User: What surface does this minibinder cover on its target, a DUF4926 domain-containing protein from Desulfobacterales?

Target: MNIGDAVELVKDIPGKKLYSGMQGTIVDTHLGAYEIEFTNSDGETIDFLSLTPDNFIVTWTIENNNFVPAADQAIELIKRLPTQLTQQVLDFIRFISIYRQKPTTRLFD

Starting binder: VPPKYPLTAQDRAGLRRFLFLRRRFEARRRRPGGFRSEESARRYAEAVEDLGRRYRAQFGDDFEPYLRLLQ

The two are predicted to dock like this:
């Protein structure tokens, strides 16, 4: 995780009006924490906050000049879910995987 | 002067990210107390400058035309 990386908040932060899904940028690093600039959809600063890595996922890296692959982002999001919700995600992934492999024409024939 | 080659969707997204980071740096530098220290400002500036150098190397003569197109 480096200065310039894009991040997405995965925990609500009460009293700061910051919520899961909000977008930010790493603007400084120190002592195992990261200063994040949160921005609105217009790219304007909402706030700055120093957070530990369990509060966010990386969505774009300056090292690779690219978005983090969707699968890798999904894995990081899943790791932060309560166990009950993680099982629901697993069931959904299995459902998608099964239907992608089966021709739909068998349902009408 | 228009770019010699068409800009792909992937490269457009990356250049928009570079422009965004540069804009965020400039905006933060203009704020009173915007960076915690001169070293913090320098590290951020170096990250943005390194990304810019990598894109200039990648796009060559098309780099500046692409930036104009996206701004």
């Amino acid at each position: 995780m480096n200065i310039g990386d894009a991040v997405e908040l995965v925990k609500d932060i009460p009293g700061k009006k910051l919520y899961s899904g909000m977008q930010g940028t790493i603007v400084d690093t120190h002592l195992g924490a990261y200063e994040i600039e949160f921005t609105n959809s217009d790219g304007e600063t909402i706030d700055f906050l120093s957070l530990t890595p369990d509060n966010f996922i990386v969505t774009w890296t300056i090292e690779n000049n690219n978005f983090v692959p969707a699968a890798d982002q999904a894995i990081e999001l899943i790791k932060r879910l309560p166990t009950q919700l993680t099982q629901q995600v697993l069931d959904f992934i299995r459902f998608i995987s099964i239907y992608r492999q089966k021709p739909t024409t068998r349902l009408f024939d | 002067v228009p770019p010699k080659y068409p800009l792909t969707a992937q490269d457009r997204a990356g250049l928009r990210r570079f422009l965004f980071l540069r804009r965020r740096f400039e905006a933060r530098r203009r704020r009173p107390g915007g960076f915690r220290s001169e070293e913090s400002a320098r590290r951020y500036a170096e990250a943005v400058e390194d990304l810019g150098r990598r894109y200039r190397a990648q796009f060559g003569d098309d780099f500046e035309p692409y930036l104009r197109l996206l701004q």

Reply: Two binder helices cover the target's strands and adjoining segments, including nonpolar I3, V27, F48, W60, I62 and F67, acidic D28, E35 and E37, and the asparagines N64 to N66. All structures and binding changes here are predictions, not measurements.

User: What do the binder replacements R17K, F20D and R31Q do together?

Reply: R17 hydrogen-bonds to the target's G4 backbone and T25 and lies against A6 and W60. F20 grazes T25, T39 and G43, and R31 grazes T45 and F48. The mutant is predicted to be neutral, so the start remains the working design. K17 keeps only W60, while D20 and Q31 make no lasting contact. New hydrogen bonds from binder R24 to T25 and binder R43 to T29 may offset the losses.

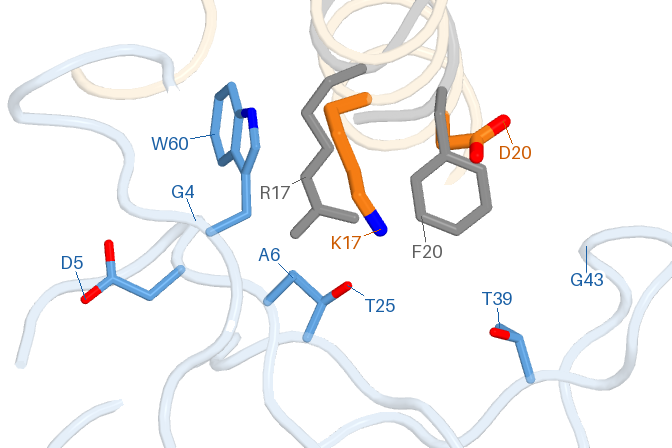
R17K and F20D near target G4, T25, T39 and W60, with old side chains gray, new ones orange and target residues blue. Each close-up shows one of several predicted models, with close polar atoms joined by dashes; a bond that most other predictions lack is treated as absent in the text.

User: And R17N alone?

Reply: This changes the same well-connected arginine, and the mutant ranks far worse, with no reliable binding arrangement. Asparagine probably lacks the reach, and perhaps the charge, that arginine and lysine share.

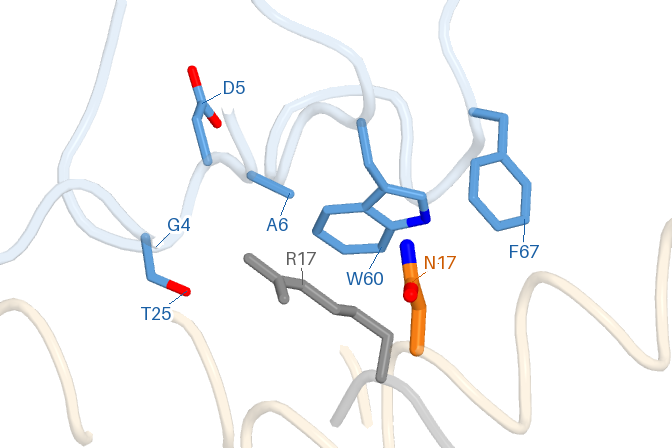
R17N with target G4, A6, T25 and W60.

User: What about Y44I?

Reply: Y44 rests on the target's I3 and V27. The modelled interaction gets weaker. Isoleucine only brushes them, which suggests that a greasy side chain also needs enough length to cover this patch.

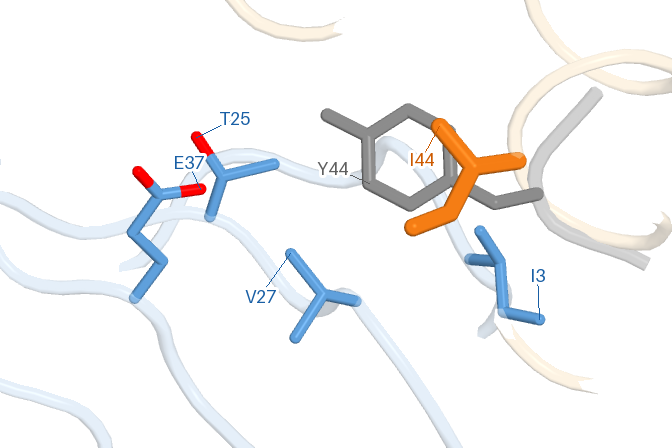
Y44I with target I3 and V27.

User: How does R36A fare?

Reply: R36, in a binder loop, only skims the target's H30. The replacement is predicted to be beneficial and enters the working design. The contacts don't explain why: alanine makes no stable contact, and binder A13 and L51 lose touch with F67 and N65, respectively.

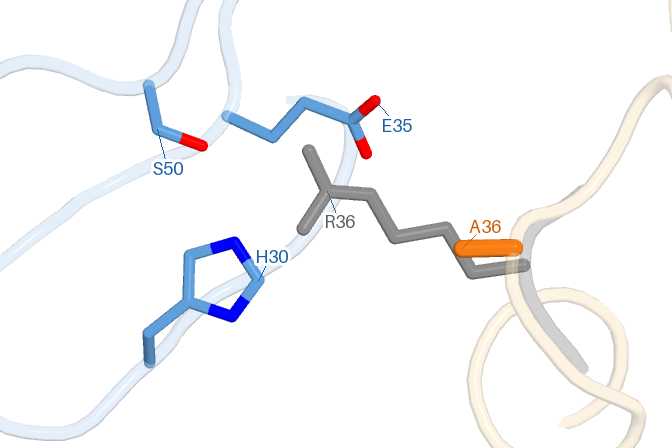
R36A near target H30, E35 and S50.

User: What happens with L51D?

Reply: L51, on the second helix, leans on the target's I62. Aspartate is computed to be strongly unfavorable, and no dependable complex emerges. Pressing a charge against a nonpolar side chain likely costs it water without supplying a partner.

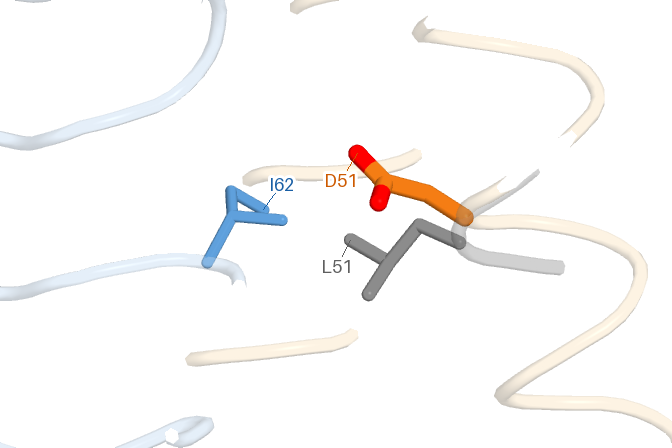
L51D with target I62.

User: And R31F?

Reply: Loop residue R31 has only glancing contact with the target's T45 and F48. The replacement is predicted to impair binding greatly. Phenylalanine finds no lasting partner, even with F48 nearby, but so small a contact change doesn't explain the size of the drop.

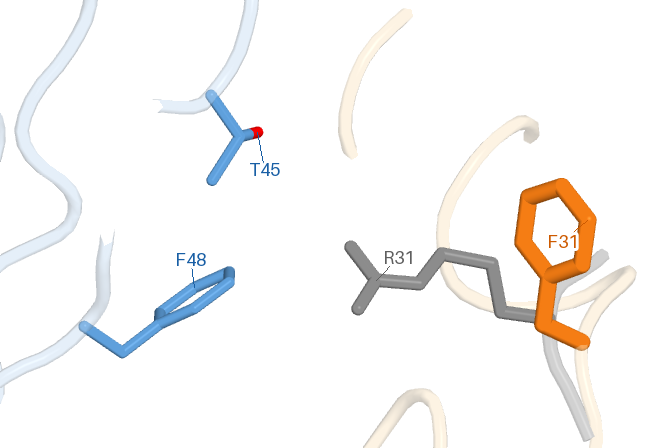
R31F near target T45 and F48.

User: What does Q10R do?

Reply: Q10, on the first helix, hydrogen-bonds to the target's N65 backbone and sits against N66. The modelled interaction gets stronger, so R10 joins the working design. It bonds to the N64 backbone and keeps N66, while binder A13, R43 and L51 pick up F67, I3 and W60, respectively. A long, positive donor may suit the backbone oxygens of this acidic target.

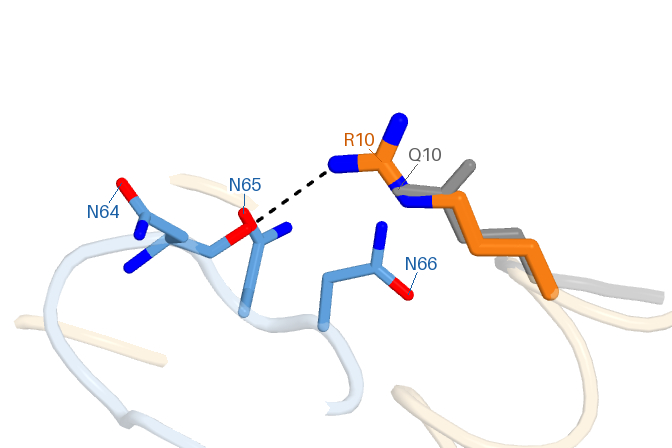
Q10R with target N64, N65 and N66.

User: How about A47M?

Reply: A47 sits against the target's I3. The mutant ranks worse. Methionine reaches G4 and I62 as well, but binder R28 loses its salt bridge to E35 and L51 loses I62. The extra bulk seems to displace better contacts.

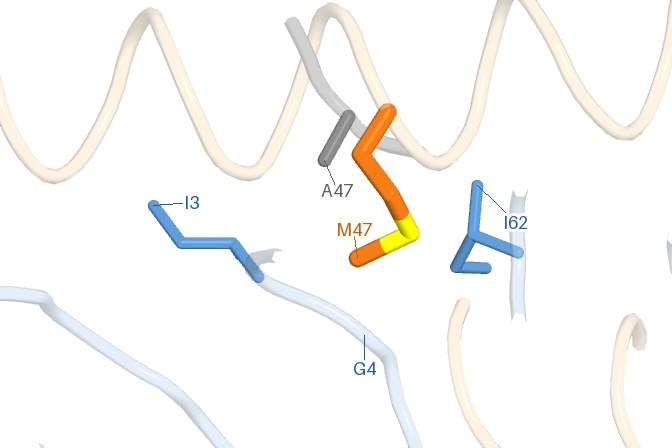
A47M with target I3, G4 and I62.

User: And S40V?

Reply: S40 hydrogen-bonds to the target's D28. Valine is predicted to be highly deleterious, leaving the binder without a credible placement. It has no hydroxyl to offer the carboxylate, and its branching may crowd the site.

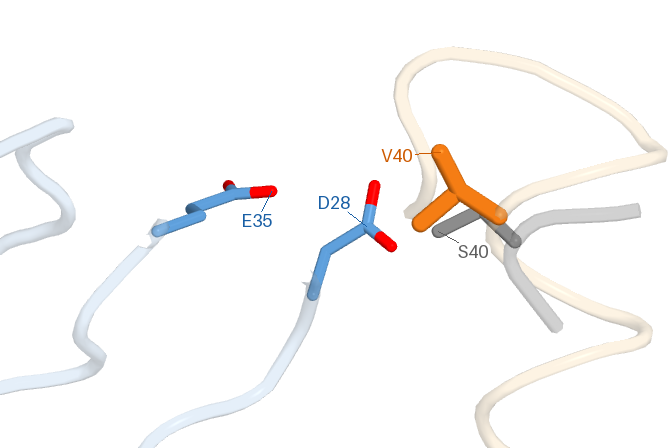
S40V near target D28 and E35.

User: What about A47R?

Reply: This again replaces the alanine facing target I3, and it ranks far worse, with no trustworthy docking. Arginine probably adds a poorly accommodated charge to the crowding suspected with methionine.

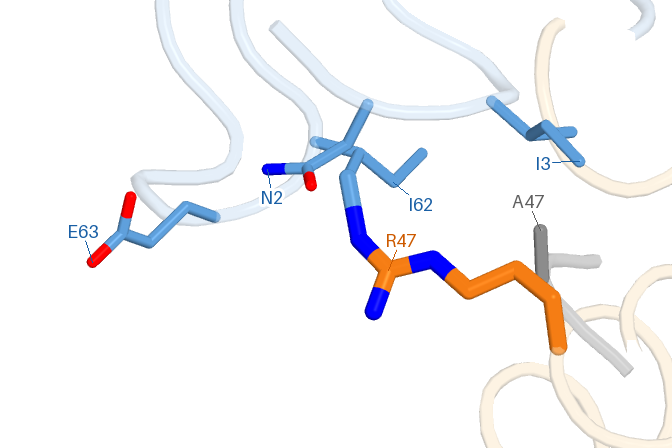
A47R near target I3, I62 and E63.

User: How do R31E, R43P and L51I fare together?

Reply: R31 skims the target's T45 and F48, R43 touches I3 and forms a salt bridge with D28, and L51 lies on W60 and I62. The combination is computed to be very unfavorable, and its placement is uncertain. Proline removes the bridging charge and could distort the second helix, but the three effects can't be separated.

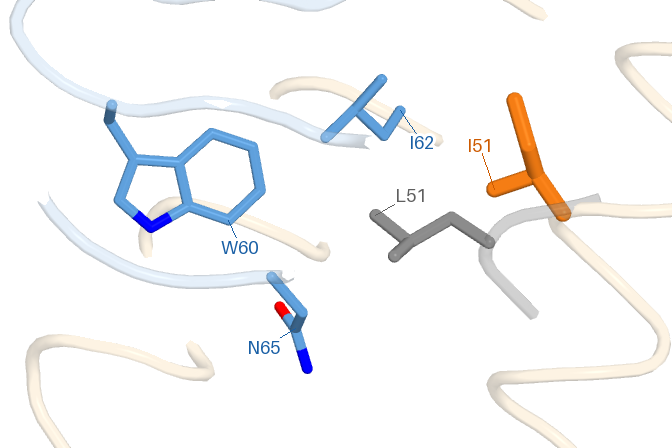
L51I with target W60, I62 and N65.

User: What does R10E do?

Reply: R10 bonds to the target's N64 backbone and rests on N66. The modelled interaction gets much weaker. Glutamate hydrogen-bonds to N66 instead, and binder R54 gains a bond to N65. Unlike glutamine and arginine, glutamate cannot donate to a backbone oxygen, and the acidic target may repel it.

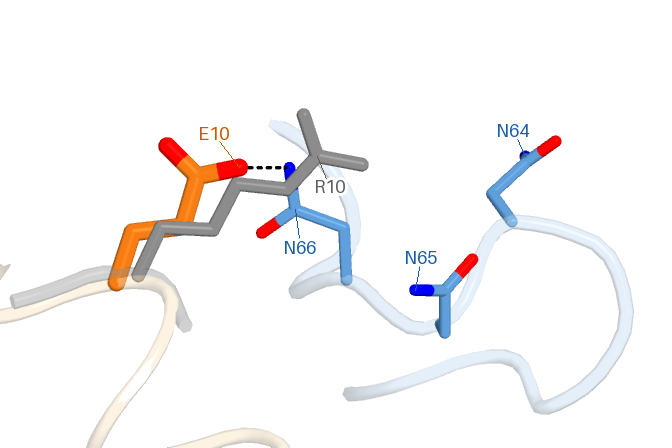
R10E with target N64, N65 and N66.

User: And L51T?

Reply: The leucine covers the target's W60 and I62. Threonine is predicted to impair binding severely. It keeps only I62, and binder R24 loses its bond to the G43 backbone. It is probably too short and polar for this patch.

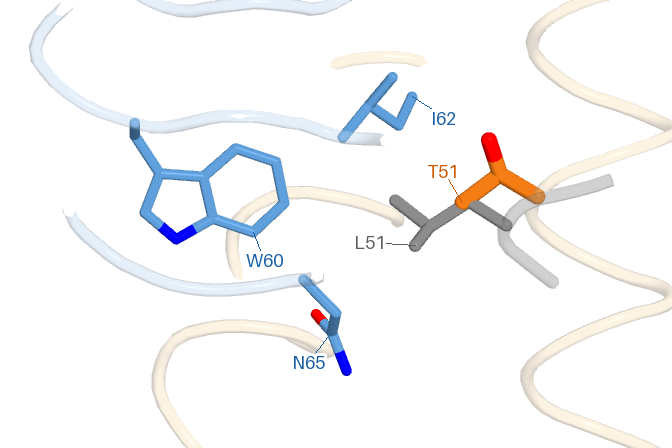
L51T with target W60, I62 and N65.

User: What about A9R, R43K and Y55L together?

Reply: A9 has no lasting contact, R43 meets the target's I3 and D28, and Y55 both touches and hydrogen-bonds to N65. The mutant ranks better, and all three enter the working design. R9 lies against F67, K43 keeps both partners and adds a bond to the T29 backbone, and L55 hardly reaches N65. Elsewhere, binder R10 gains the N65 backbone, R31 gains F48 and L51 gains N65. The wider contact may help, though no single replacement can be credited.

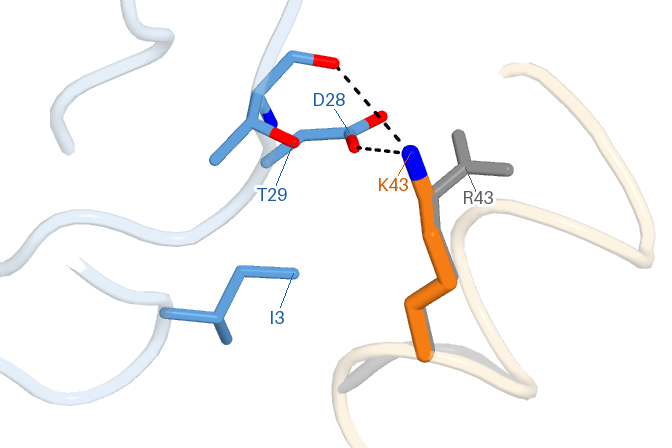
R43K with target I3, D28 and T29.

User: And L51I by itself?

Reply: L51 now touches the target's I62 and N65. Isoleucine is predicted to be deleterious. It keeps I62 and trades N65 for W60. Since the two side chains match in size and greasiness, shape likely matters, and branching next to the backbone also suits a helix less well.

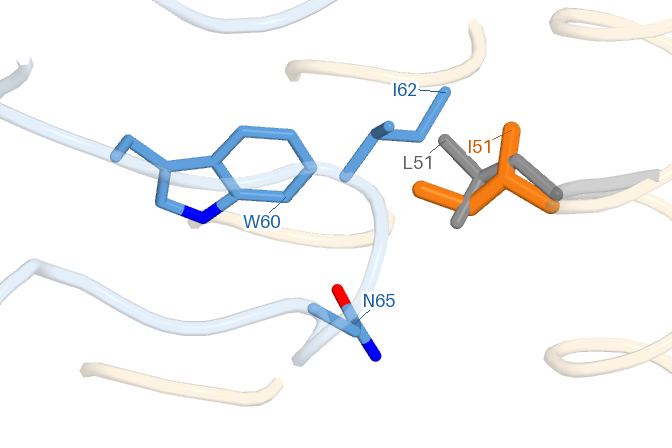
L51I with target W60, I62 and N65.

User: What happens with R10Y, R28N and A47L?

Reply: R10 bonds to the target's N64 and N65 backbones and touches N66, R28 pairs with E35 and lies on F48, and A47 meets I3. The set is computed to be strongly unfavorable. Y10 bonds to N66 instead, N28 bonds to E37, L47 stays on I3, and binder R9 loses F67. Losing the backbone bonds, losing the salt bridge and enlarging position 47 could each contribute.

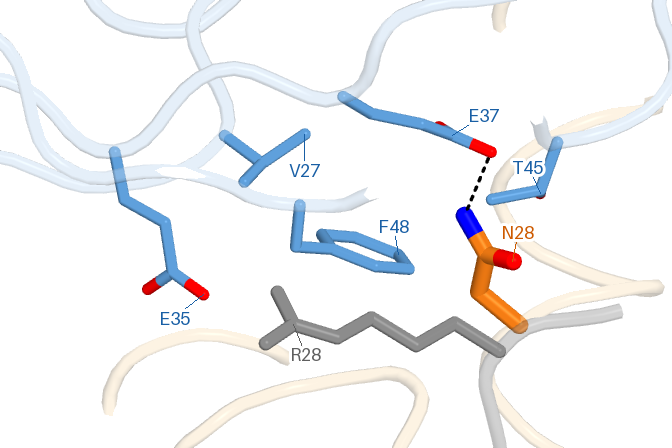
R28N with target E35, E37 and F48.

User: And R10N, F20H and A47I?

Reply: R10 and A47 have those same partners, and F20 grazes the target's T25, T39 and G43. This mutant ranks far worse. N10 bonds to N66 and touches F67, H20 bonds to E37, and I47 adds I62 to I3. Binder R24 loses the G43 backbone and R31 loses F48. The new contacts apparently don't make up for those lost, but no one replacement can be blamed.

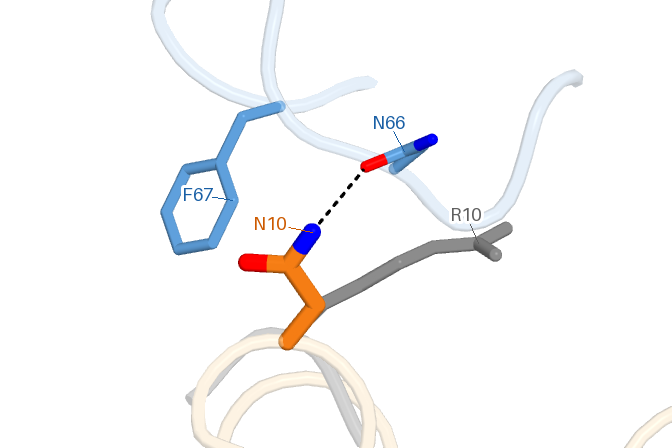
R10N near target N66 and F67, with the old binder overlaid on the new pose.

User: Which design is best overall?

Reply: The working design carrying A9R, Q10R, R36A, R43K and Y55L ranks far better than the start, and its interface is confidently predicted.

Final binder: VPPKYPLTRRDRAGLRRFLFLRRRFEARRRRPGGFASEESARKYAEAVEDLGRRLRAQFGDDFEPYLRLLQ

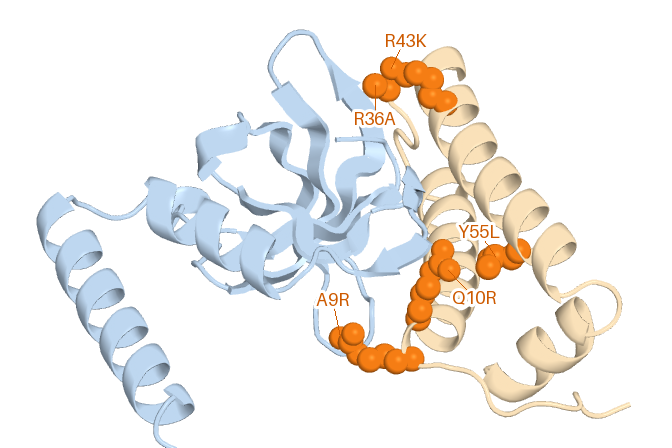
The final complex, with the target pale blue, the binder pale orange and side chains that differ from the start as orange spheres.

User: So what does this target want from a binder?

Reply: On the first helix, the predictions favor long, positive side chains: arginine at 10 for the target's N64 and N65 backbones, and at 17 for G4, T25 and W60, where lysine is tolerated within a combination. Binder R24 and R28 form salt bridges with E37 and E35, though neither is tested alone.

On the second helix, they favor serine at 40 and a positive residue at 43 for the target's D28, tyrosine at 44 over I3 and V27, a small alanine at 47 against I3, and leucine at 51 on I62. In the loop, alanine is preferred to arginine at 36.

They disfavor a negative charge at 10, asparagine at 17, phenylalanine at 31, valine at 40, isoleucine at 44, bulk at 47, and aspartate, threonine or even isoleucine at 51. Extra contacts at one position can come at the expense of those the rest of the binder already makes.